Scientist: The target is a bacterial Fic family protein, and the binder is a nanobody.

Target sequence: MEHTDPDTDPVQKLLYVFREKPEQGIADPMKALGLSHKPTFRRNYLNPALSQGYLERTIPDKPNSPAQKYRLTGKGRQLIH

Starting design: QVQLVESGGGLVQPGGSLRLSCAASGFTISDYNLYWVRQAPGKGPEWLSHMLRGESEGKYTDSVKGRFTISRDNAKNTLYLQMNSLKPDDTAVYYCVAEGGYYPSPIYWGQGTQVTVSS

Predicted structure:
Amino acid sequence: MEHTDPDTDPVQKLLYVFREKPEQGIADPMKALGLSHKPTFRRNYLNPALSQGYLERTIPDKPNSPAQKYRLTGKGRQLIH
Amino acid sequence: QVQLVESGGGLVQPGGSLRLSCAASGFTISDYNLYWVRQAPGKGPEWLSHMLRGESEGKYTDSVKGRFTISRDNAKNTLYLQMNSLKPDDTAVYYCVAEGGYYPSPIYWGQGTQVTVSS
Repeated sequence: MEHTDPDTDPVQKLLYVFREKPEQGIADPMKALGLSHKPTFRRNYLNPALSQGYLERTIPDKPNSPAQKYRLTGKGRQLIH
Repeated sequence: QVQLVESGGGLVQPGGSLRLSCAASGFTISDYNLYWVRQAPGKGPEWLSHMLRGESEGKYTDSVKGRFTISRDNAKNTLYLQMNSLKPDDTAVYYCVAEGGYYPSPIYWGQGTQVTVSS
């Protein structure tokens, strides 16, 4: 994932959404990406970004919290600057 | 003042092991996102491993997965990188990197420690 075309890479597309609004839930990013199916968004966009350390949970000790949001990390900022 | 001080680098033969330490001061490492980054001559930085705040397990890039282990000791406020099965391609300056669990946080870098893998 170090050198991928942003137009084809789901993770990089997601990080660009978070550049505009660095801390947010999943609803607005899904809308911005034209996605309506939450499991697809989580599998192909959100979970890879979390696993690679580009995004982090705002409430990591309560992963299922209804107040959970996600935000860019310093690693994520370096990738998309 | 926030400081990160790396140690434990040096010259080692291929197949050898090194343990890097990163002593943190001015903040509590369990509250911060922690990273190891290396830079070889003429190459861009490679973000090898991380331990985000609230996580107990490390994550790794493919090039070091299975050979390197990130860990932290909260009582000593110290981050570690155990490097096993070292290869000449692992030769680089290794940096400890930290940022707060808020946005935007400054990104703090240590001074780096040289690791040279050569016969």

How does this design sit?

Colleague: All structures and outcomes here are computational predictions, and none has been measured. Numbering runs sequentially along each chain, not by an antibody scheme.

The nanobody's Tyr35 in CDR1 and framework Trp47 lie against Lys75 in a target helix, with Trp47 also reaching Gln78. Asn33 in CDR1 hydrogen-bonds to Glu56 on a target strand. In CDR2, Arg53 forms a salt bridge with that glutamate, while His50 rests on the target's Gln52 and Gly53. From CDR3, Glu99 pairs with the target's Arg77, and Tyr103 contacts its Pro22, Arg71 and Arg77.

Scientist: Taking that as the reference, how does a candidate with Tyr35→Arg and Tyr103→Trp fare?

Colleague: It is inferior by the score, and no reliable pose emerges. Arginine would put a positive charge beside the target's Lys75, and tryptophan needs more room among Pro22, Arg71 and Arg77. Either could be responsible.

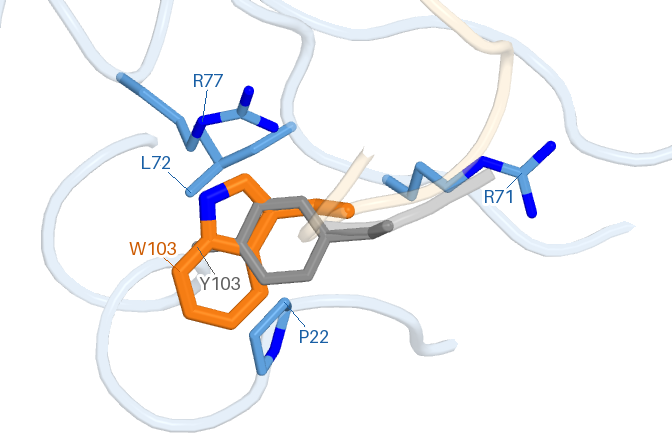
Tyr103→Trp is overlaid on the earlier pose near the target's Pro22, Arg71 and Arg77, with the old side chain gray, the new one orange and target residues blue. Here and below, any dashes link polar atoms that lie close in one sampled model; the text goes by what most predictions agree on, which may be fewer bonds.

Scientist: What about His50→Tyr and Lys59→Asn in CDR2, with Tyr102→Gly in CDR3?

Colleague: By the score, this is inferior too. Its placement is uncertain, so the new contacts are unknown. Lys59 and Tyr102 only graze the target, whereas His50 sits against Gln52 and Gly53. A larger ring may fit poorly there, though that change is not isolated.

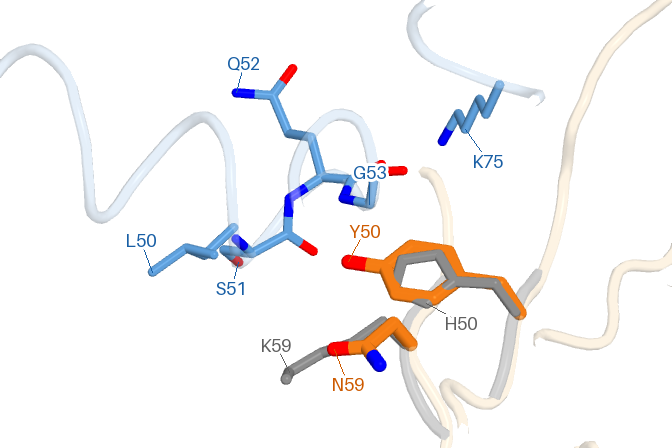
His50→Tyr and Lys59→Asn are overlaid on the earlier pose near the target's Ser51, Gln52 and Gly53.

Scientist: Suppose we combine Tyr35→Phe, Gly54→Val and Gly101→His.

Colleague: That candidate is inferior by the score and has no dependable pose. Phenylalanine keeps the ring that meets the target's Lys75. The other changes add bulk to loop glycines: Gly54 lies near the target's Pro60, and Gly101 hydrogen-bonds through its backbone to Arg71. The three effects cannot be separated here.

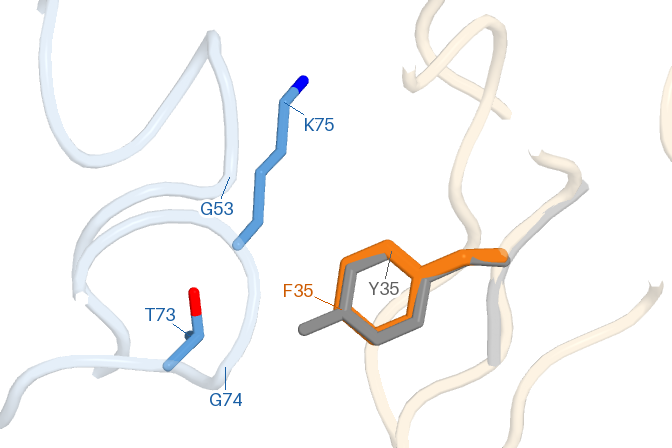
Tyr35→Phe is shown with the target's Gly53, Thr73, Gly74 and Lys75.

Scientist: And Tyr102→Val with Ile107→Ser, both in CDR3?

Colleague: The pair is inferior by the score, again without a trustworthy pose. Tyr102 only brushes the target's Arg71, and Ile107 lightly touches Gly74, Arg77 and Gln78. Serine would remove hydrophobic cover from that helix, but such faint contacts explain little.

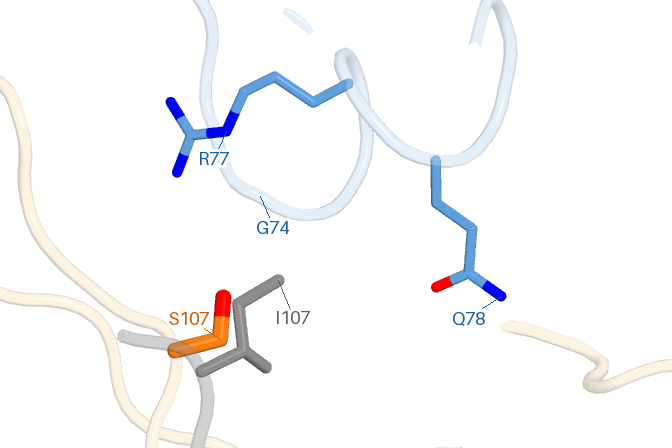
Ile107→Ser is shown beside the target's Gly74, Arg77 and Gln78.

Scientist: What does Tyr35→Phe do alone?

Colleague: It is superior by the score and becomes the reference. Both rings lie against the target's Lys75, so the contacts do not explain the gain. Perhaps the site suits a nonpolar ring, with the hydroxyl giving up water for little return. It also suggests that the glycine changes hurt the earlier combination.

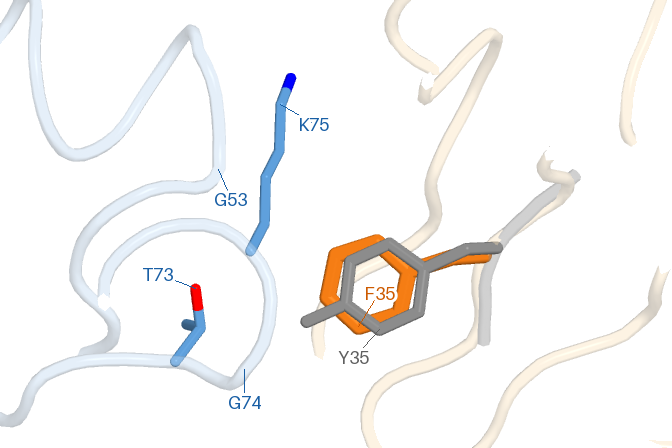
Tyr35→Phe is shown among the target's Gly53, Thr73, Gly74 and Lys75.

Scientist: With Phe35 in place, what comes of Glu99→Asp and Ser105→Asp in CDR3?

Colleague: Together they are superior by the score, and both carry forward. Asp99 retains glutamate's salt bridge to the target's Arg77, its contact with Thr73 and its hydrogen bond to the Gly74 backbone, though it also stays near the like-charged Glu56. It now nestles against Gly74 as well. Asp105 makes a backbone hydrogen bond to Arg77, which serine only skims in the Phe35 design.

Elsewhere, the binder's Ile107 gains contact with Gln78, while its Arg53 loses Pro60 and its Tyr103 loses Arg71. The loop may sit closer to the helix, but neither change can claim the credit alone.

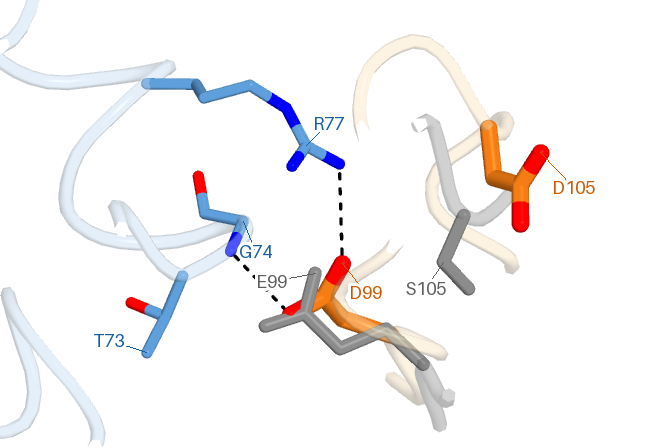
Glu99→Asp and Ser105→Asp are shown with the target's Thr73, Gly74 and Arg77.

Scientist: What if we then make Asp105→Gln?

Colleague: It is about level by the score, so the reference keeps aspartate. The hydrogen bond to the target's Arg77 persists, as it comes from the binder's backbone. A negative charge seems unnecessary at this position.

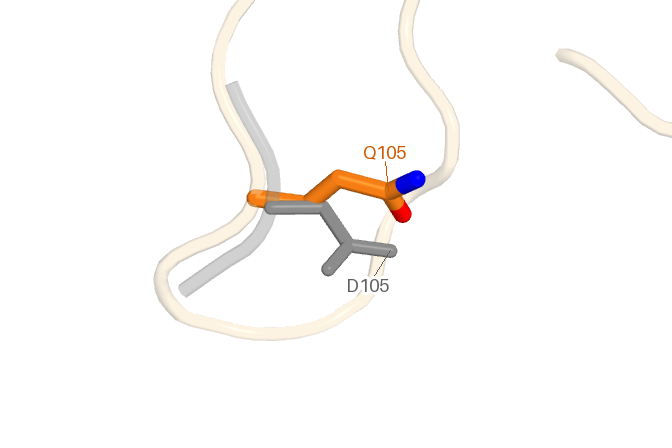
Asp105→Gln is shown with no target residue close enough to be drawn.

Scientist: How about Asn33→Phe with Tyr103→Phe?

Colleague: That candidate is far inferior by the score, with no convincing pose. Phenylalanine cannot reproduce Asn33's hydrogen bond to the target's Glu56, and would put a greasy ring beside a carboxylate. Tyr103, which lies against Arg77, loses only its hydroxyl. The first change looks more disruptive, but that is an inference.

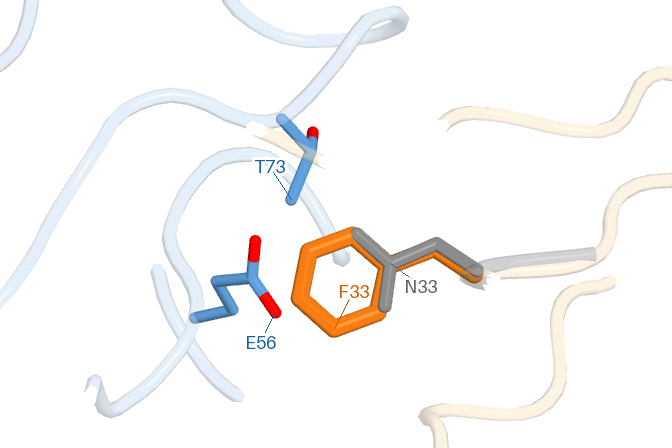
Asn33→Phe is overlaid on the earlier pose beside the target's Glu56 and Thr73.

Scientist: What happens with Gly54→Val, Gly101→His and Tyr102→Ser?

Colleague: The result is inferior by the score. Val54 settles against the target's Pro60, but His101 loses glycine's backbone hydrogen bond to Arg71, and Ser102 makes no lasting contact. The binder's Leu52 also comes away from Gly53 and Glu56. The new hydrophobic contact apparently fails to offset these losses.

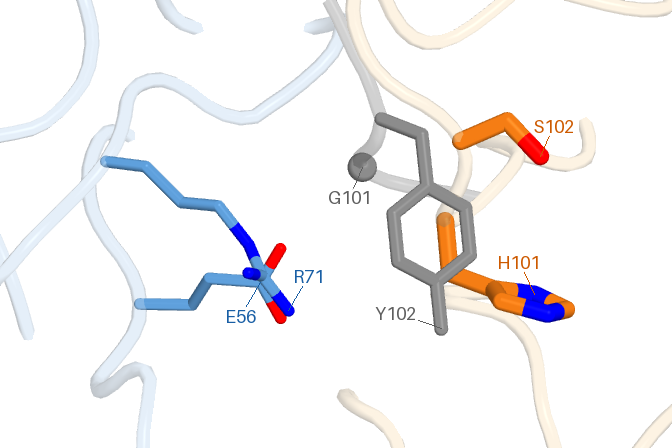
Gly101→His and Tyr102→Ser are shown with the target's Glu56 and Arg71.

Scientist: And Leu52→Ile in CDR2, together with Tyr102→Ser and Asp105→Thr?

Colleague: This combination is superior by the score, and all three changes enter the reference. Ile52 keeps leucine's contact with the target's Gly53 but no longer presses on Glu56. Ser102 gives up tyrosine's faint contact with Arg71, and Thr105 preserves the backbone hydrogen bond to Arg77. The binder's Asp99 loses its salt bridge to Arg77.

With contacts mostly lost, the gain has no obvious explanation. Moving a hydrophobic group off Glu56 might help, but no change is isolated.

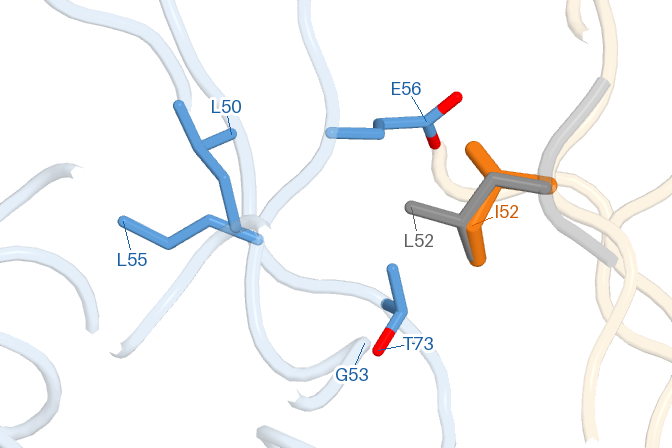
Leu52→Ile is shown among the target's Leu50, Gly53, Leu55, Glu56 and Thr73.

Scientist: From there, what do Arg53→Tyr and Gly54→Ala do in CDR2?

Colleague: They leave the design far inferior by the score. Both new residues rest on the target's Pro60, and the binder's Ile107 gains contact with Arg77. Tyrosine removes the positive charge near the target's Arg71, but also the salt bridge to Glu56. That bridge probably matters more than the added packing, although losing glycine's flexibility could contribute.

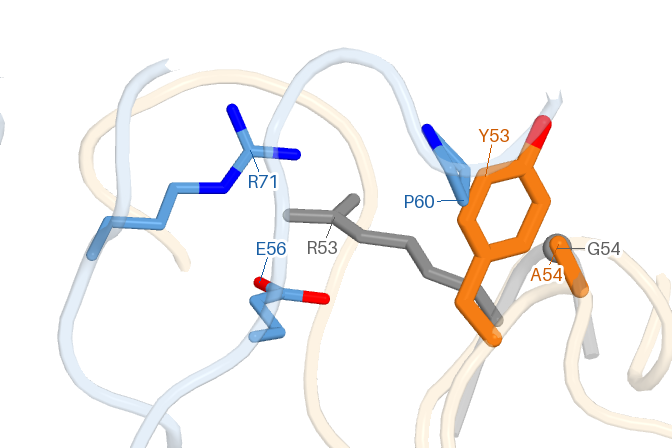
Arg53→Tyr and Gly54→Ala are shown with the target's Glu56, Pro60 and Arg71.

Scientist: Consider Asn33→Gly, Asp99→Asn and Ile107→Met.

Colleague: By the score, that candidate is far inferior, and its pose is unresolved. Glycine removes the side chain that hydrogen-bonds to the target's Glu56. Asn99 would ease the repulsion from Glu56 but might alter the hydrogen bond to Gly74. Methionine puts a more flexible chain where isoleucine fits against Gly74 and Gln78. Any of these could count.

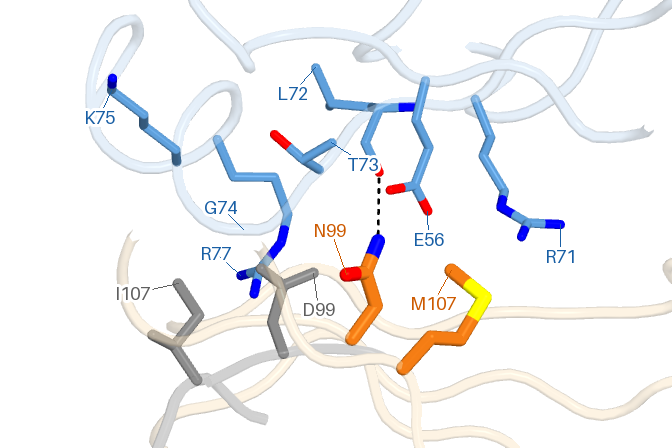
Asp99→Asn and Ile107→Met are shown near the target's Glu56, Thr73, Gly74 and Arg77.

Scientist: What about Asn33→Asp, Phe35→Lys and Thr105→Val?

Colleague: This is also far inferior by the score and yields no reliable pose. Asp33 would face the target's Glu56, and Lys35 its Lys75, setting like charges together twice. Valine could in principle keep the backbone hydrogen bond to Arg77, so the charges are the likelier cause.

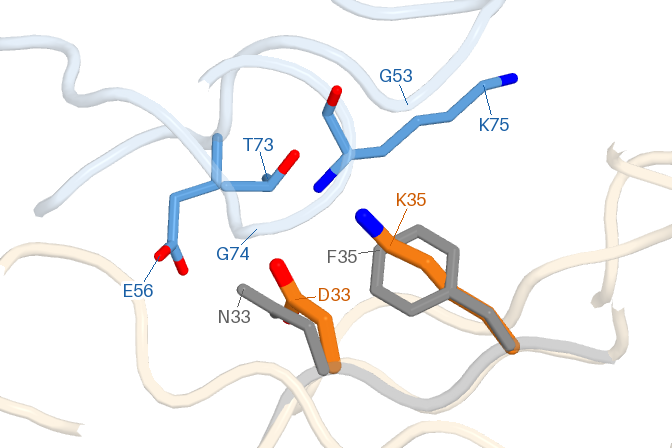
Phe35→Lys and Asn33→Asp are overlaid on the earlier pose near the target's Glu56 and Lys75.

Scientist: How does Asn33→Lys fare by itself?

Colleague: It is far inferior by the score. Lysine might seem a natural partner for the target's Glu56, yet the binder cannot be placed with confidence. Since this change stands alone, position 33 itself is sensitive. Asparagine's short, neutral amide probably supplies the length and geometry the hydrogen bond needs, which would also fit the results with phenylalanine, glycine and aspartate.

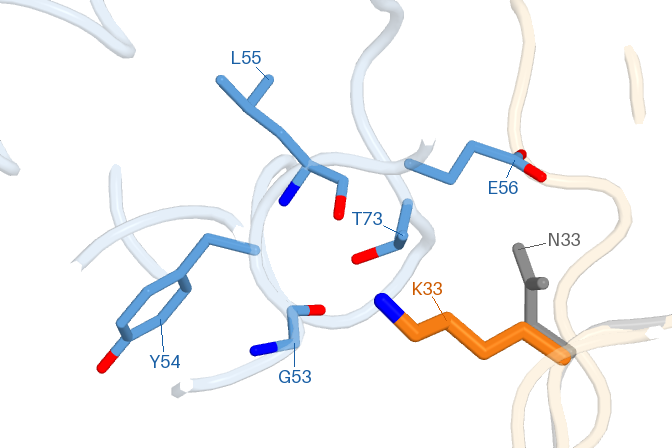
Asn33→Lys is overlaid on the earlier pose near the target's Gly53, Leu55, Glu56 and Thr73.

Scientist: And Gly101→Leu alone, in CDR3?

Colleague: That single change makes the candidate far inferior by the score. Glycine in the current reference only grazes the target's Arg71, as does leucine, so the contacts give no reason. The loop may need a backbone shape that glycine adopts easily, consistent with both candidates carrying His101.

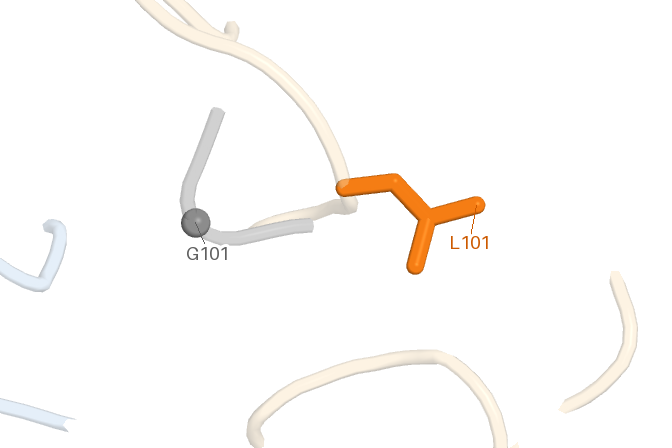
Gly101→Leu is shown with the old binder overlaid on the new pose and no target residue near enough to be drawn.

Scientist: What of Gly101→Arg with Tyr103→Arg?

Colleague: The pair is far inferior by the score. Arg103 forms a salt bridge with the target's Glu23 in place of tyrosine's contact with Pro22, while Arg101 finds no steady partner. Replacing the glycine may again be costly, and both arginines add positive charge near a surface bearing Arg71 and Arg77.

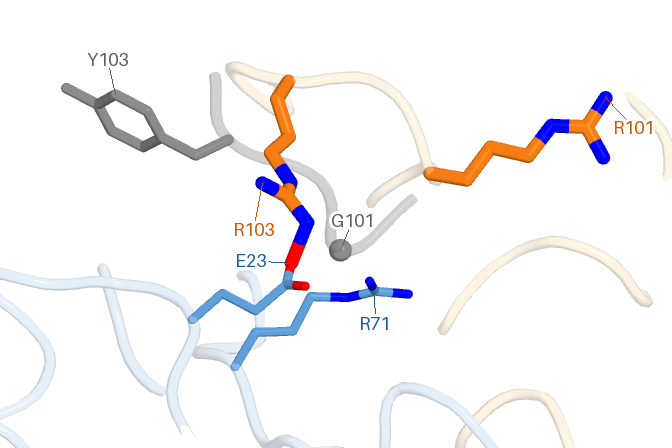
Tyr103→Arg and Gly101→Arg are shown near the target's Glu23 and Arg71, with the old binder overlaid on the new pose.

Scientist: And Asn33→Gly, Gly54→Met and Pro106→Leu?

Colleague: That candidate is far inferior by the score, without a credible pose. It removes the amide that bonds to the target's Glu56, adds bulk near Pro60, and replaces a loop-stiffening proline that lightly touches Arg77. Losing Asn33 may be enough, though the other changes could add to it.

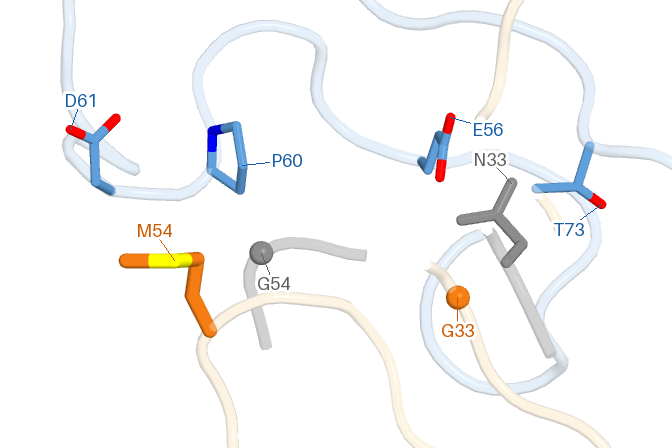
Gly54→Met and Asn33→Gly are shown with the target's Glu56, Pro60, Asp61 and Thr73.

Scientist: Which design is best overall?

Colleague: The one carrying Tyr35→Phe, Leu52→Ile, Glu99→Asp, Tyr102→Ser and Ser105→Thr, that last by way of aspartate. It is far superior to the start by the score, and its interface is predicted with confidence.

Final design: QVQLVESGGGLVQPGGSLRLSCAASGFTISDYNLFWVRQAPGKGPEWLSHMIRGESEGKYTDSVKGRFTISRDNAKNTLYLQMNSLKPDDTAVYYCVADGGSYPTPIYWGQGTQVTVSS

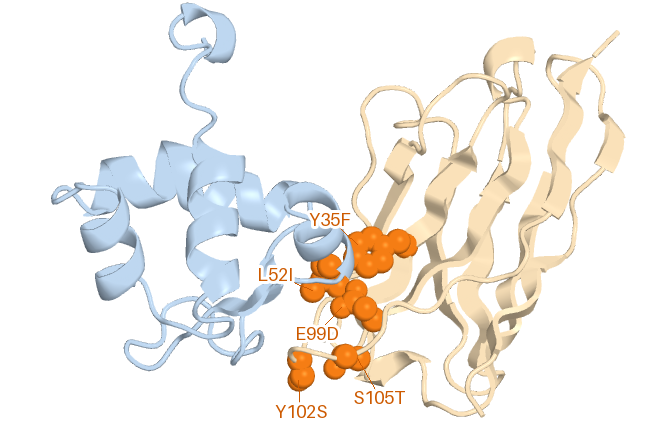
The whole final complex shows the target in pale blue, the binder in pale orange and the side chains that differ from the start as orange spheres.

Scientist: So what does this target want from a binder?

Colleague: The predictions favor two partners for the target's Glu56: a short, neutral amide at binder position 33 and an arginine at 53. Against the target's helix, they favor phenylalanine at 35 on Lys75, alongside Trp47, with Asp99 at Thr73 and Gly74 and Ile107 at Gly74 and Gln78. His50 and Ile52 cover the target's Gly53, with His50 also hydrogen-bonding to the Ser51 backbone, and Tyr103 rests on Pro22. Position 105 meets Arg77 through its backbone and accepts several polar side chains, while 102 can be small.

They disfavor replacing Asn33 or Gly101, the two clearest warnings. On evidence from combined changes, they also argue against positive charge at 35, losing Arg53, and adding bulk at 54 for the sake of the target's Pro60.